Client: A phenylalanine on a target helix, within reach of several binder side chains, marks this site. The target is a plasmid stabilization system protein from the Terrabacteria group, and the binder is a nanobody, numbered sequentially along its chain.

Target: MTFQVEITPIAEAQIEQAYRWYRERNPEFADRWFRGLMNTIATLQEKPQRCALAVEHEIFPEEVRQLLYGKAKNVYRVLFAIRDDTVYVLYVRHSSQAPLTLNDVEELRGGI

Starting binder: EVQLVESGGGLVQAGGSLRLSCVASGIIVRNNVMAWYRQPPGNERDWVATIFRRFPLYADSVKGRFTVSRDNAKNTLYLQMNSLEPEDTATYYCWDDNQKIWGQGTLVTVSS

This is the structural model for those sequences.
């Protein structure tokens, strides 16, 4: 079964923030980083259930899984949920960031 | 043969608008990371925008003025350029990051 993959506005903002940070330092690396991230997210079209639950999964009312991208000190956690035939990428966070709390989620969504 | 063909370039006055198209043939691009770059006269090729599915990213210099989009039924990538400035004068190129191919380019000239 092939899933659709959607990236939520919150995840988009997080990806853009990281990309701009890299681009100010090394444009060539930033482009490779973004391409690699998008290709990694695209793999969720197949067997997204292969990914383990996120460490903070219990704060969510649904199963939230994580997919790791990157290596060494540039590892990102792609947090996503599977809803019917669609994968929703909910958050993209650097591995050095603390796991999300309920307050963090409310603050990120409060910009509605 | 795998090919990207840009069109829609031309001469436009400052403050005007223009829409560029990039038609892909020989490949299906709906799940590819696609981008627009531009090369101002006498300068290096600069990143303009990237899109994966419905998620766009923009260079700071064009954010809010340019919109990248795609029509999967037509296998086509678009760049809508509004509020054009003389500094936007360049040859614009379409890029498929998965296939590592460039289009031939389309010239945009913005007169003051």
């Amino acid at each position: 079964m092939t899933f659709q993959v959607e990236i939520t506005p919150i995840a988009e903002a997080q990806i853009e923030q990281a990309y701009r940070w890299y681009r100010e330092r090394n444009p060539e690396f930033a482009d490779r980083w973004f391409r690699g991230l998008m290709n990694t997210i695209a793999t969720l079209q197949e067997k997204p259930q292969r990914c383990a639950l996120a460490v903070e999964h219990e704060i969510f009312p649904e199963e939230v899984r994580q997919l790791l991208y990157g290596k060494a000190k540039n590892v990102y956690r792609v947090l996503f949920a599977i809803r019917d035939d669609t994968v929703y990428v909910l958050y993209v966070r650097h591995s050095s960031q603390a796991p999300l709390t309920l307050n963090d989620v409310e603050e990120l969504r409060g910009g509605i | 043969e795998v090919q990207l063909v840009e069109s829609g370039g031309g001469l436009v006055q400052a403050g005007g608008s223009l829409r560029l198209s990039c038609v892909a043939s020989g490949i299906i691009v709906r799940n590819n990371v696609m981008a627009w770059y531009r090369q101002p006269p006498g300068n290096e090729r600069d990143w303009v925008a990237t899109i994966f599915r419905r998620f766009p990213l923009y260079a700071d210099s064009v954010k809010g003025r340019f919109t990248v989009s795609r029509d999967n039924a037509k296998n086509t990538l678009y760049l809508q350029m509004n509020s054009l400035e003389p500094e936007d004068t360049a040859t614009y190129y379409c890029w498929d990051d998965n296939q590592k191919i460039w289009g031939q380019g389309t010239l945009v000239t913005v007169s003051s």

Consultant: That residue is the target's Phe34. All structures and binding effects here are computed, not measured. Substitutions are made in the template, the best binder so far, and the residues they contact are the target's.

Client: Binder Phe52 rests on Met38 and Ala42, while Tyr58 grazes Arg20. Does p.Phe52Leu/p.Tyr58Glu favour binding or disfavour it?

Consultant: It is predicted to disfavour it strongly. No reliable pose emerges. Losing the ring against Met38 may matter, but neither substitution is isolated.

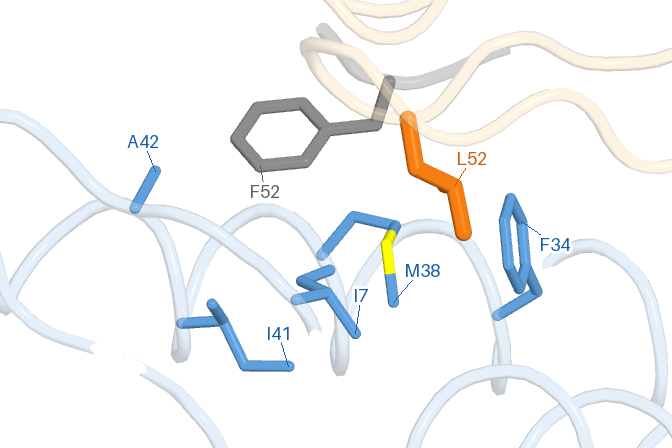
p.Phe52Leu on the earlier pose, old side chain gray and new orange, with target residues including Met38 and Ala42 in blue. Each close-up shows one of several predicted models, with close polar atoms joined by dashes; some don't hold up in repeat predictions, and the text doesn't count them.

Client: Binder Thr50 touches Phe34, Phe52 touches Met38, Arg54 pairs with Glu6, and Phe55 nestles among Ile7, Ile15, Phe34 and Met38. Evaluate p.Thr50Val/p.Phe52Trp/p.Arg54Tyr/p.Phe55Lys: better binder, worse, or equivalent?

Consultant: A far worse predicted binder, without a dependable pose. Burying lysine's charge in a hydrophobic patch is one possible cause.

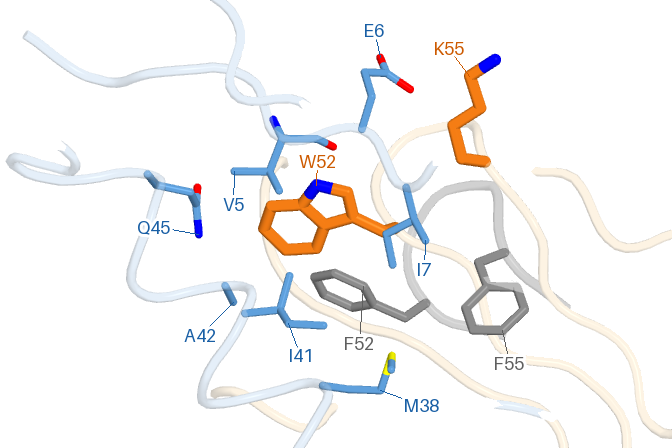
p.Phe52Trp/p.Phe55Lys near target Ile7, Met38 and Ala42.

Client: Binder Pro56 has no lasting target contact. Might p.Pro56Thr make this a weaker binder?

Consultant: Not weaker; predicted to be much stronger, in fact, and it becomes the template. Thr56 makes no lasting contact either, but the binder shifts: its Asn31 backbone and Asn32 hydrogen-bond to Gln45, while its Asp60 loses a salt bridge to Arg20. Removing proline's backbone constraint may let the CDR2 loop settle differently.

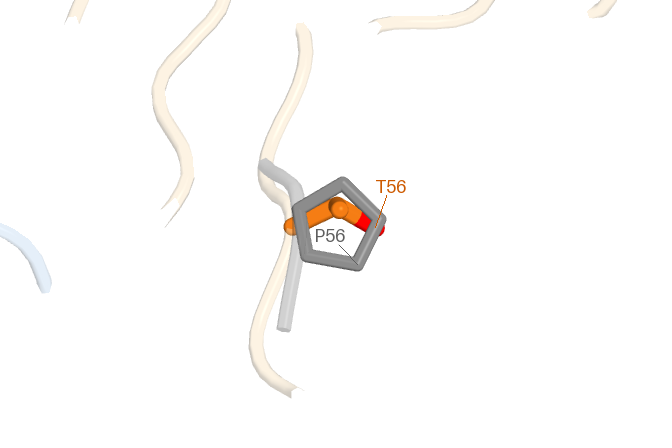
p.Pro56Thr, with the old binder laid onto the new pose and no target residue close enough to draw.

Client: Binder Leu57 now lies against Tyr19, Asp31 and Phe34, and Asp97 hydrogen-bonds to Asn39. In the model, does p.Leu57Phe/p.Asp97Leu tighten or loosen the complex?

Consultant: It loosens the modelled complex greatly. In a different pose, Phe57 meets Glu16, Tyr19 and Phe34, and Leu97 meets Asp31 and Arg32. The lost bonds to Asn39 may contribute.

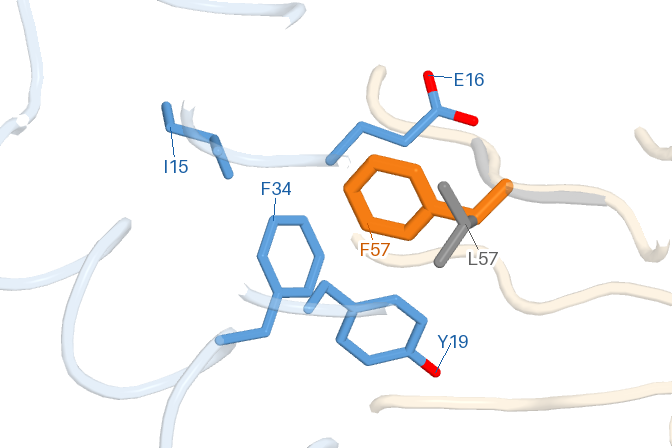
p.Leu57Phe on the new pose, near target Glu16, Tyr19 and Phe34.

Client: Binder Arg53 bonds to Val5's backbone and forms a salt bridge with Glu6. How does binding shift, if at all, with p.Arg53Gly?

Consultant: Predicted binding shifts sharply downward. Gly53 holds no steady contact, and the pose moves. Although binder Arg54 takes over the salt bridge, this target strand seems to need a substantial side chain at binder position 53.

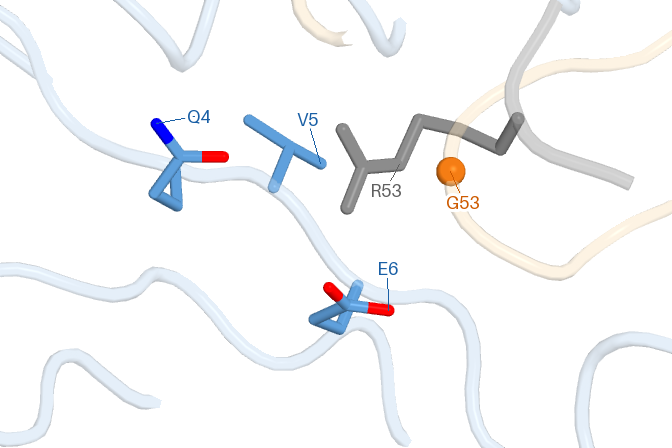
p.Arg53Gly beside target Gln4, Val5 and Glu6.

Client: Back to binder Leu57, against Tyr19, Asp31 and Phe34. Does p.Leu57Phe alone favour binding or disfavour it?

Consultant: It strongly disfavours it in the model. Phe57 keeps Tyr19 and Phe34 but loses Asp31, and binder Trp47 leaves Arg35. The larger ring may fit poorly in this template.

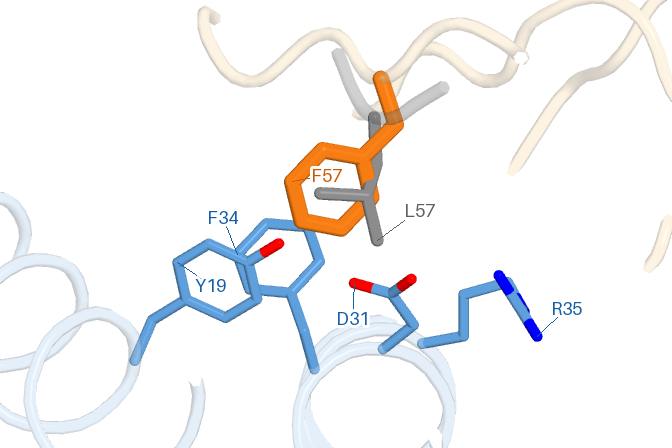
p.Leu57Phe with target Tyr19, Asp31, Phe34 and Arg35.

Client: This round changes that same leucine and binder Gln99, which has no stable contact. Is p.Leu57Phe/p.Gln99Thr better, worse, or equivalent?

Consultant: Far worse, by prediction. No trustworthy pose appears, so Thr99 apparently cannot rescue the ring.

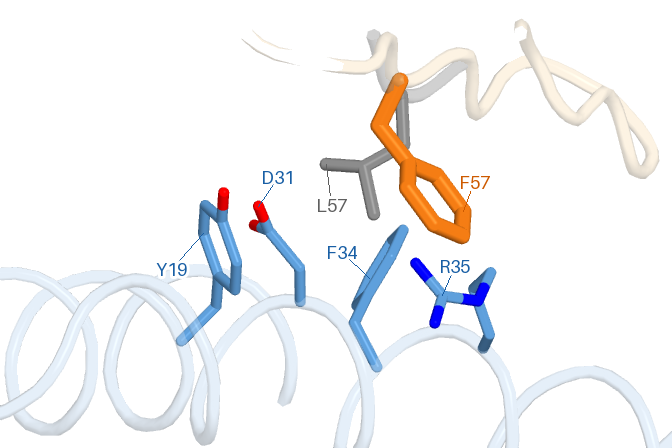
p.Leu57Phe beside target Tyr19, Asp31, Phe34 and Arg35.

Client: Binder Phe55 covers Ile7, Glu12, Ile15, Glu16, Phe34 and Met38. Leu57 and Gln99 sit as before, and Asn98 brushes Asn39. Might p.Phe55Ser/p.Leu57Phe/p.Asn98Gln/p.Gln99Thr weaken binding?

Consultant: No, predicted binding is stronger, and this becomes the template. The pose shifts, and Phe57 takes over much of Phe55's patch: Glu12, Ile15, Glu16, Phe34 and Met38. Ser55 hydrogen-bonds to Glu12 and Ile7's backbone, and Gln98 to Asn39. Small serine plausibly makes room for the ring, though no substitution earns the credit alone.

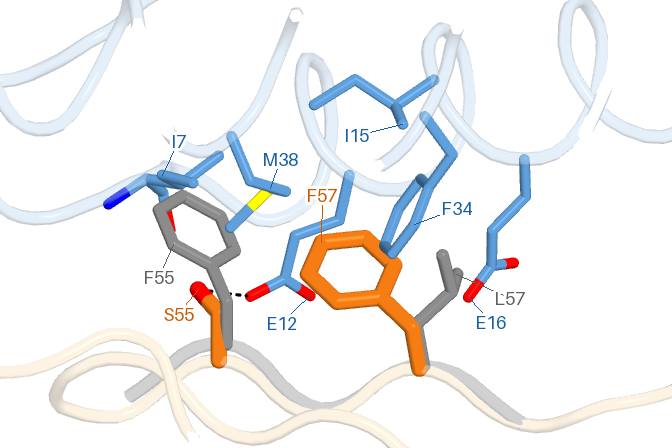
p.Phe55Ser/p.Leu57Phe on the new pose, among target Ile7, Glu12, Ile15, Phe34 and Met38.

Client: With binder Phe57 in that patch and Arg54 leaning on Glu6, does p.Arg54Lys/p.Phe57Tyr tighten or loosen the complex?

Consultant: It loosens the modelled complex greatly, leaving no convincing pose. Tyrosine's hydroxyl may be costly to bury, but the lysine could also contribute.

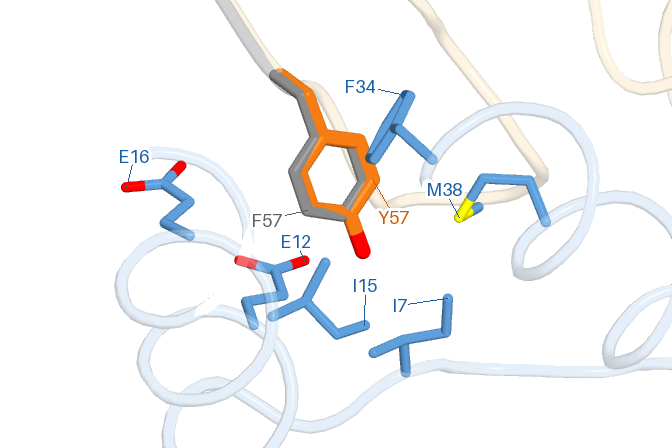
p.Phe57Tyr near target Ile15, Phe34 and Met38.

Client: Binder Phe52 touches Val5, Met38 and Ala42; Arg53 holds Gln4 and Glu6; Asp97 skims Arg35 and Asn39; Thr99 has no steady partner. How does binding shift with p.Phe52Leu/p.Arg53Gly/p.Asp97Leu/p.Thr99Asn?

Consultant: Downward, in the prediction. Leu52 meets Val5, Ile7 and Ile41 but leaves Met38, Gly53 scarcely reaches the strand, and Asn99 stays free. Leu97's new packing against Arg35, Met38 and Asn39 apparently cannot compensate.

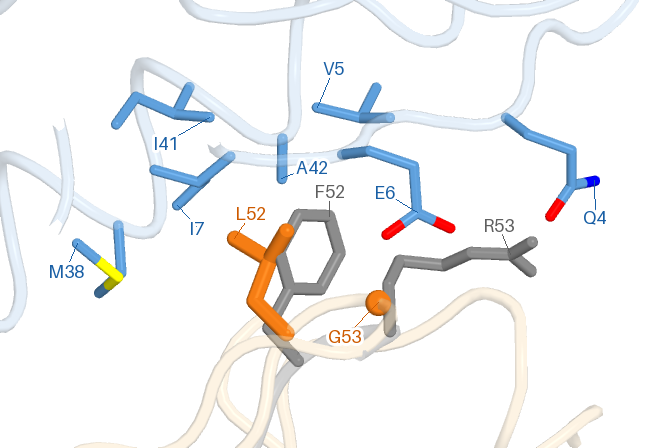
p.Phe52Leu/p.Arg53Gly near target Gln4, Val5, Glu6 and Met38.

Client: Given binder Arg53's hydrogen bond to Gln4 and salt bridge to Glu6, does p.Arg53Tyr favour binding or disfavour it?

Consultant: Neither, the model suggests, so the template stays. Tyr53 lies along Gln4 and Val5 and hydrogen-bonds to Gln45 and Phe3's backbone, which may offset the lost salt bridge.

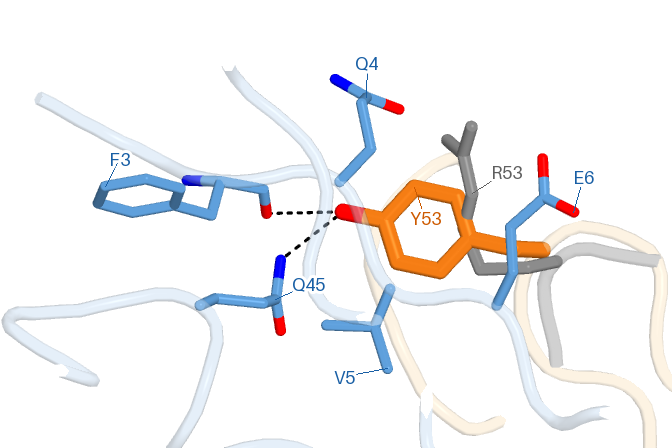
p.Arg53Tyr with target Phe3, Gln4, Val5 and Gln45.

Client: Binder Val33 sits on Met38. In CDR3, Gln98 bonds to Asn39, which Asp97 and Lys100 only graze. Evaluate p.Val33Met/p.Asp97Val/p.Gln98Leu/p.Lys100Gln: better, worse, or equivalent?

Consultant: A far worse predicted binder. Met33 reaches Phe34 as well as Met38, but the pose moves, Val97 and Leu98 make only glancing contact, and Gln100 has no steady partner. Lost hydrogen bonds to target Asn39 and Gln45 may explain it.

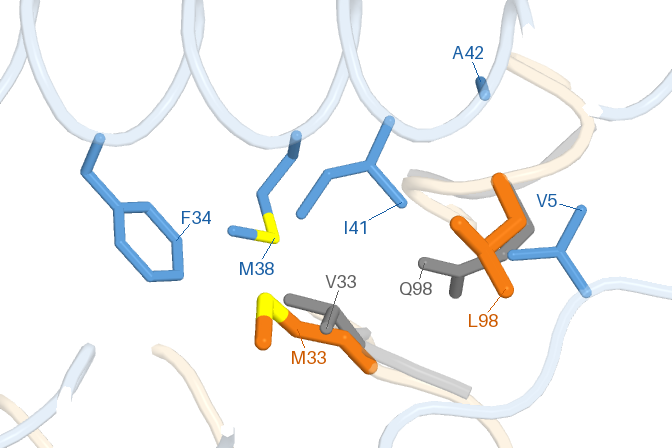
p.Val33Met/p.Gln98Leu on the new pose, near target Phe34, Met38 and Ala42.

Client: Binder Arg53 still holds Gln4 and Glu6, and Asp97 skims Arg35 and Asn39. Might p.Arg53Lys/p.Asp97Tyr make a weaker binder?

Consultant: Not weaker, just about equivalent in the prediction, so neither is kept. Lys53 turns to Val5 and Gln45, while Tyr97 lies across Arg35, Met38 and Asn39. These gains may balance the loss of Glu6.

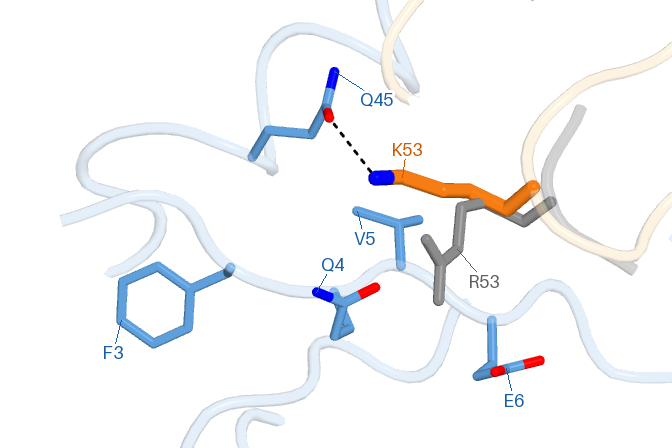
p.Arg53Lys beside target Val5, Glu6 and Gln45.

Client: Binder Phe57 occupies the patch around Ile15, Phe34 and Met38, and Gln98 bonds to Asn39. Does p.Phe57Arg/p.Gln98Glu tighten or loosen the complex?

Consultant: It loosens the computed complex greatly. Arg57 forms salt bridges with Glu12 and Glu16 but abandons Ile15 and Met38, and Glu98 loses Asn39. Charge pairs seem a poor trade for that packing and hydrogen bond.

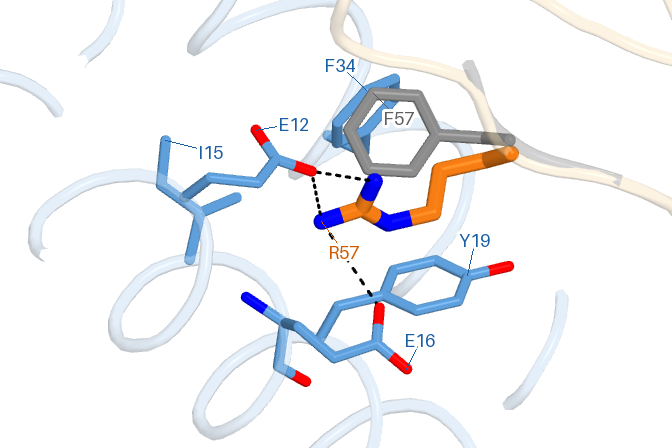
p.Phe57Arg on the new pose, with target Glu12, Ile15, Glu16 and Phe34.

Client: Binder Ser55 hydrogen-bonds to Glu12 and Ile7's backbone. How does binding shift with p.Ser55Gly?

Consultant: Predicted binding shifts steeply downward, with no reliable pose. Glycine lacks the hydroxyl and adds flexibility, either of which could unseat the loop.

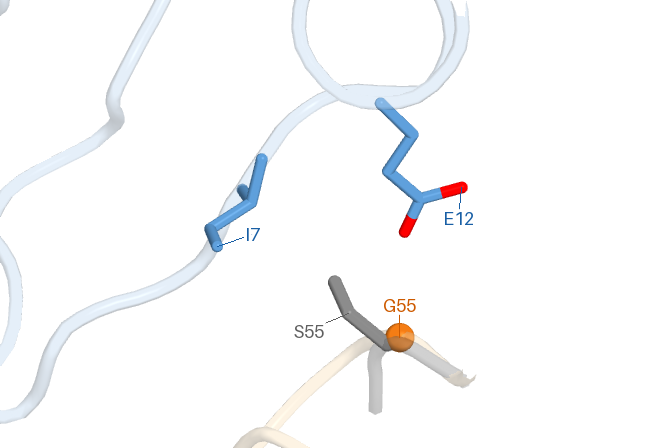
p.Ser55Gly on the earlier pose, beside target Ile7 and Glu12.

Client: Binder Asn32, in CDR1, has no lasting contact, and Lys100 brushes Asn39. Does p.Asn32His/p.Lys100Asp favour binding or disfavour it?

Consultant: It favours predicted binding, and both are kept. Neither new residue touches the target steadily, though binder Trp95 now rests against Arg35. The contacts do not clearly explain the gain.

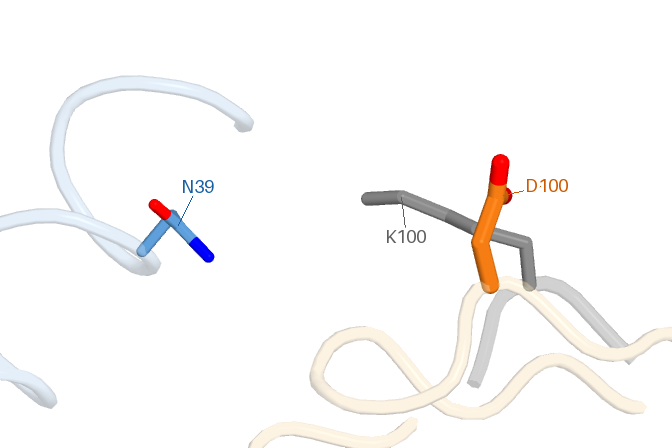
p.Lys100Asp with target Asn39.

Client: Which design is best overall?

Consultant: That one, predicted to bind far better than the start, with a confidently modelled interface. It carries p.Asn32His/p.Phe55Ser/p.Pro56Thr/p.Leu57Phe/p.Asn98Gln/p.Gln99Thr/p.Lys100Asp.

Final binder: EVQLVESGGGLVQAGGSLRLSCVASGIIVRNHVMAWYRQPPGNERDWVATIFRRSTFYADSVKGRFTVSRDNAKNTLYLQMNSLEPEDTATYYCWDDQTDIWGQGTLVTVSS

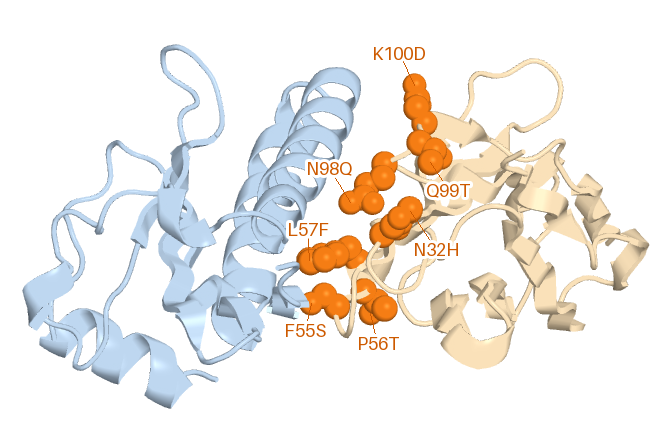
The final complex, target pale blue and binder pale orange, with side chains that differ from the start as orange spheres.

Client: What does this target want from a binder?

Consultant: The predictions favour an interface led by CDR2. Binder Phe57 covers target Ile15, Phe34 and Met38, beside a small, hydrogen-bonding Ser55, and threonine outperforms proline at 56. Binder Phe52 spans target Val5, Ile7, Met38 and Ala42. Position 53 suits a long side chain with a polar tip, such as arginine, tyrosine or probably lysine. Around these, binder Trp47 and Thr50 meet target Phe34, and CDR3 offers a hydrogen bond to target Asn39.

The predictions argue against glycine at binder positions 53 or 55, and against phenylalanine at both 55 and 57. Replacing Phe52, or putting tyrosine or arginine at 57, also looks unfavourable, though those substitutions appear only alongside others.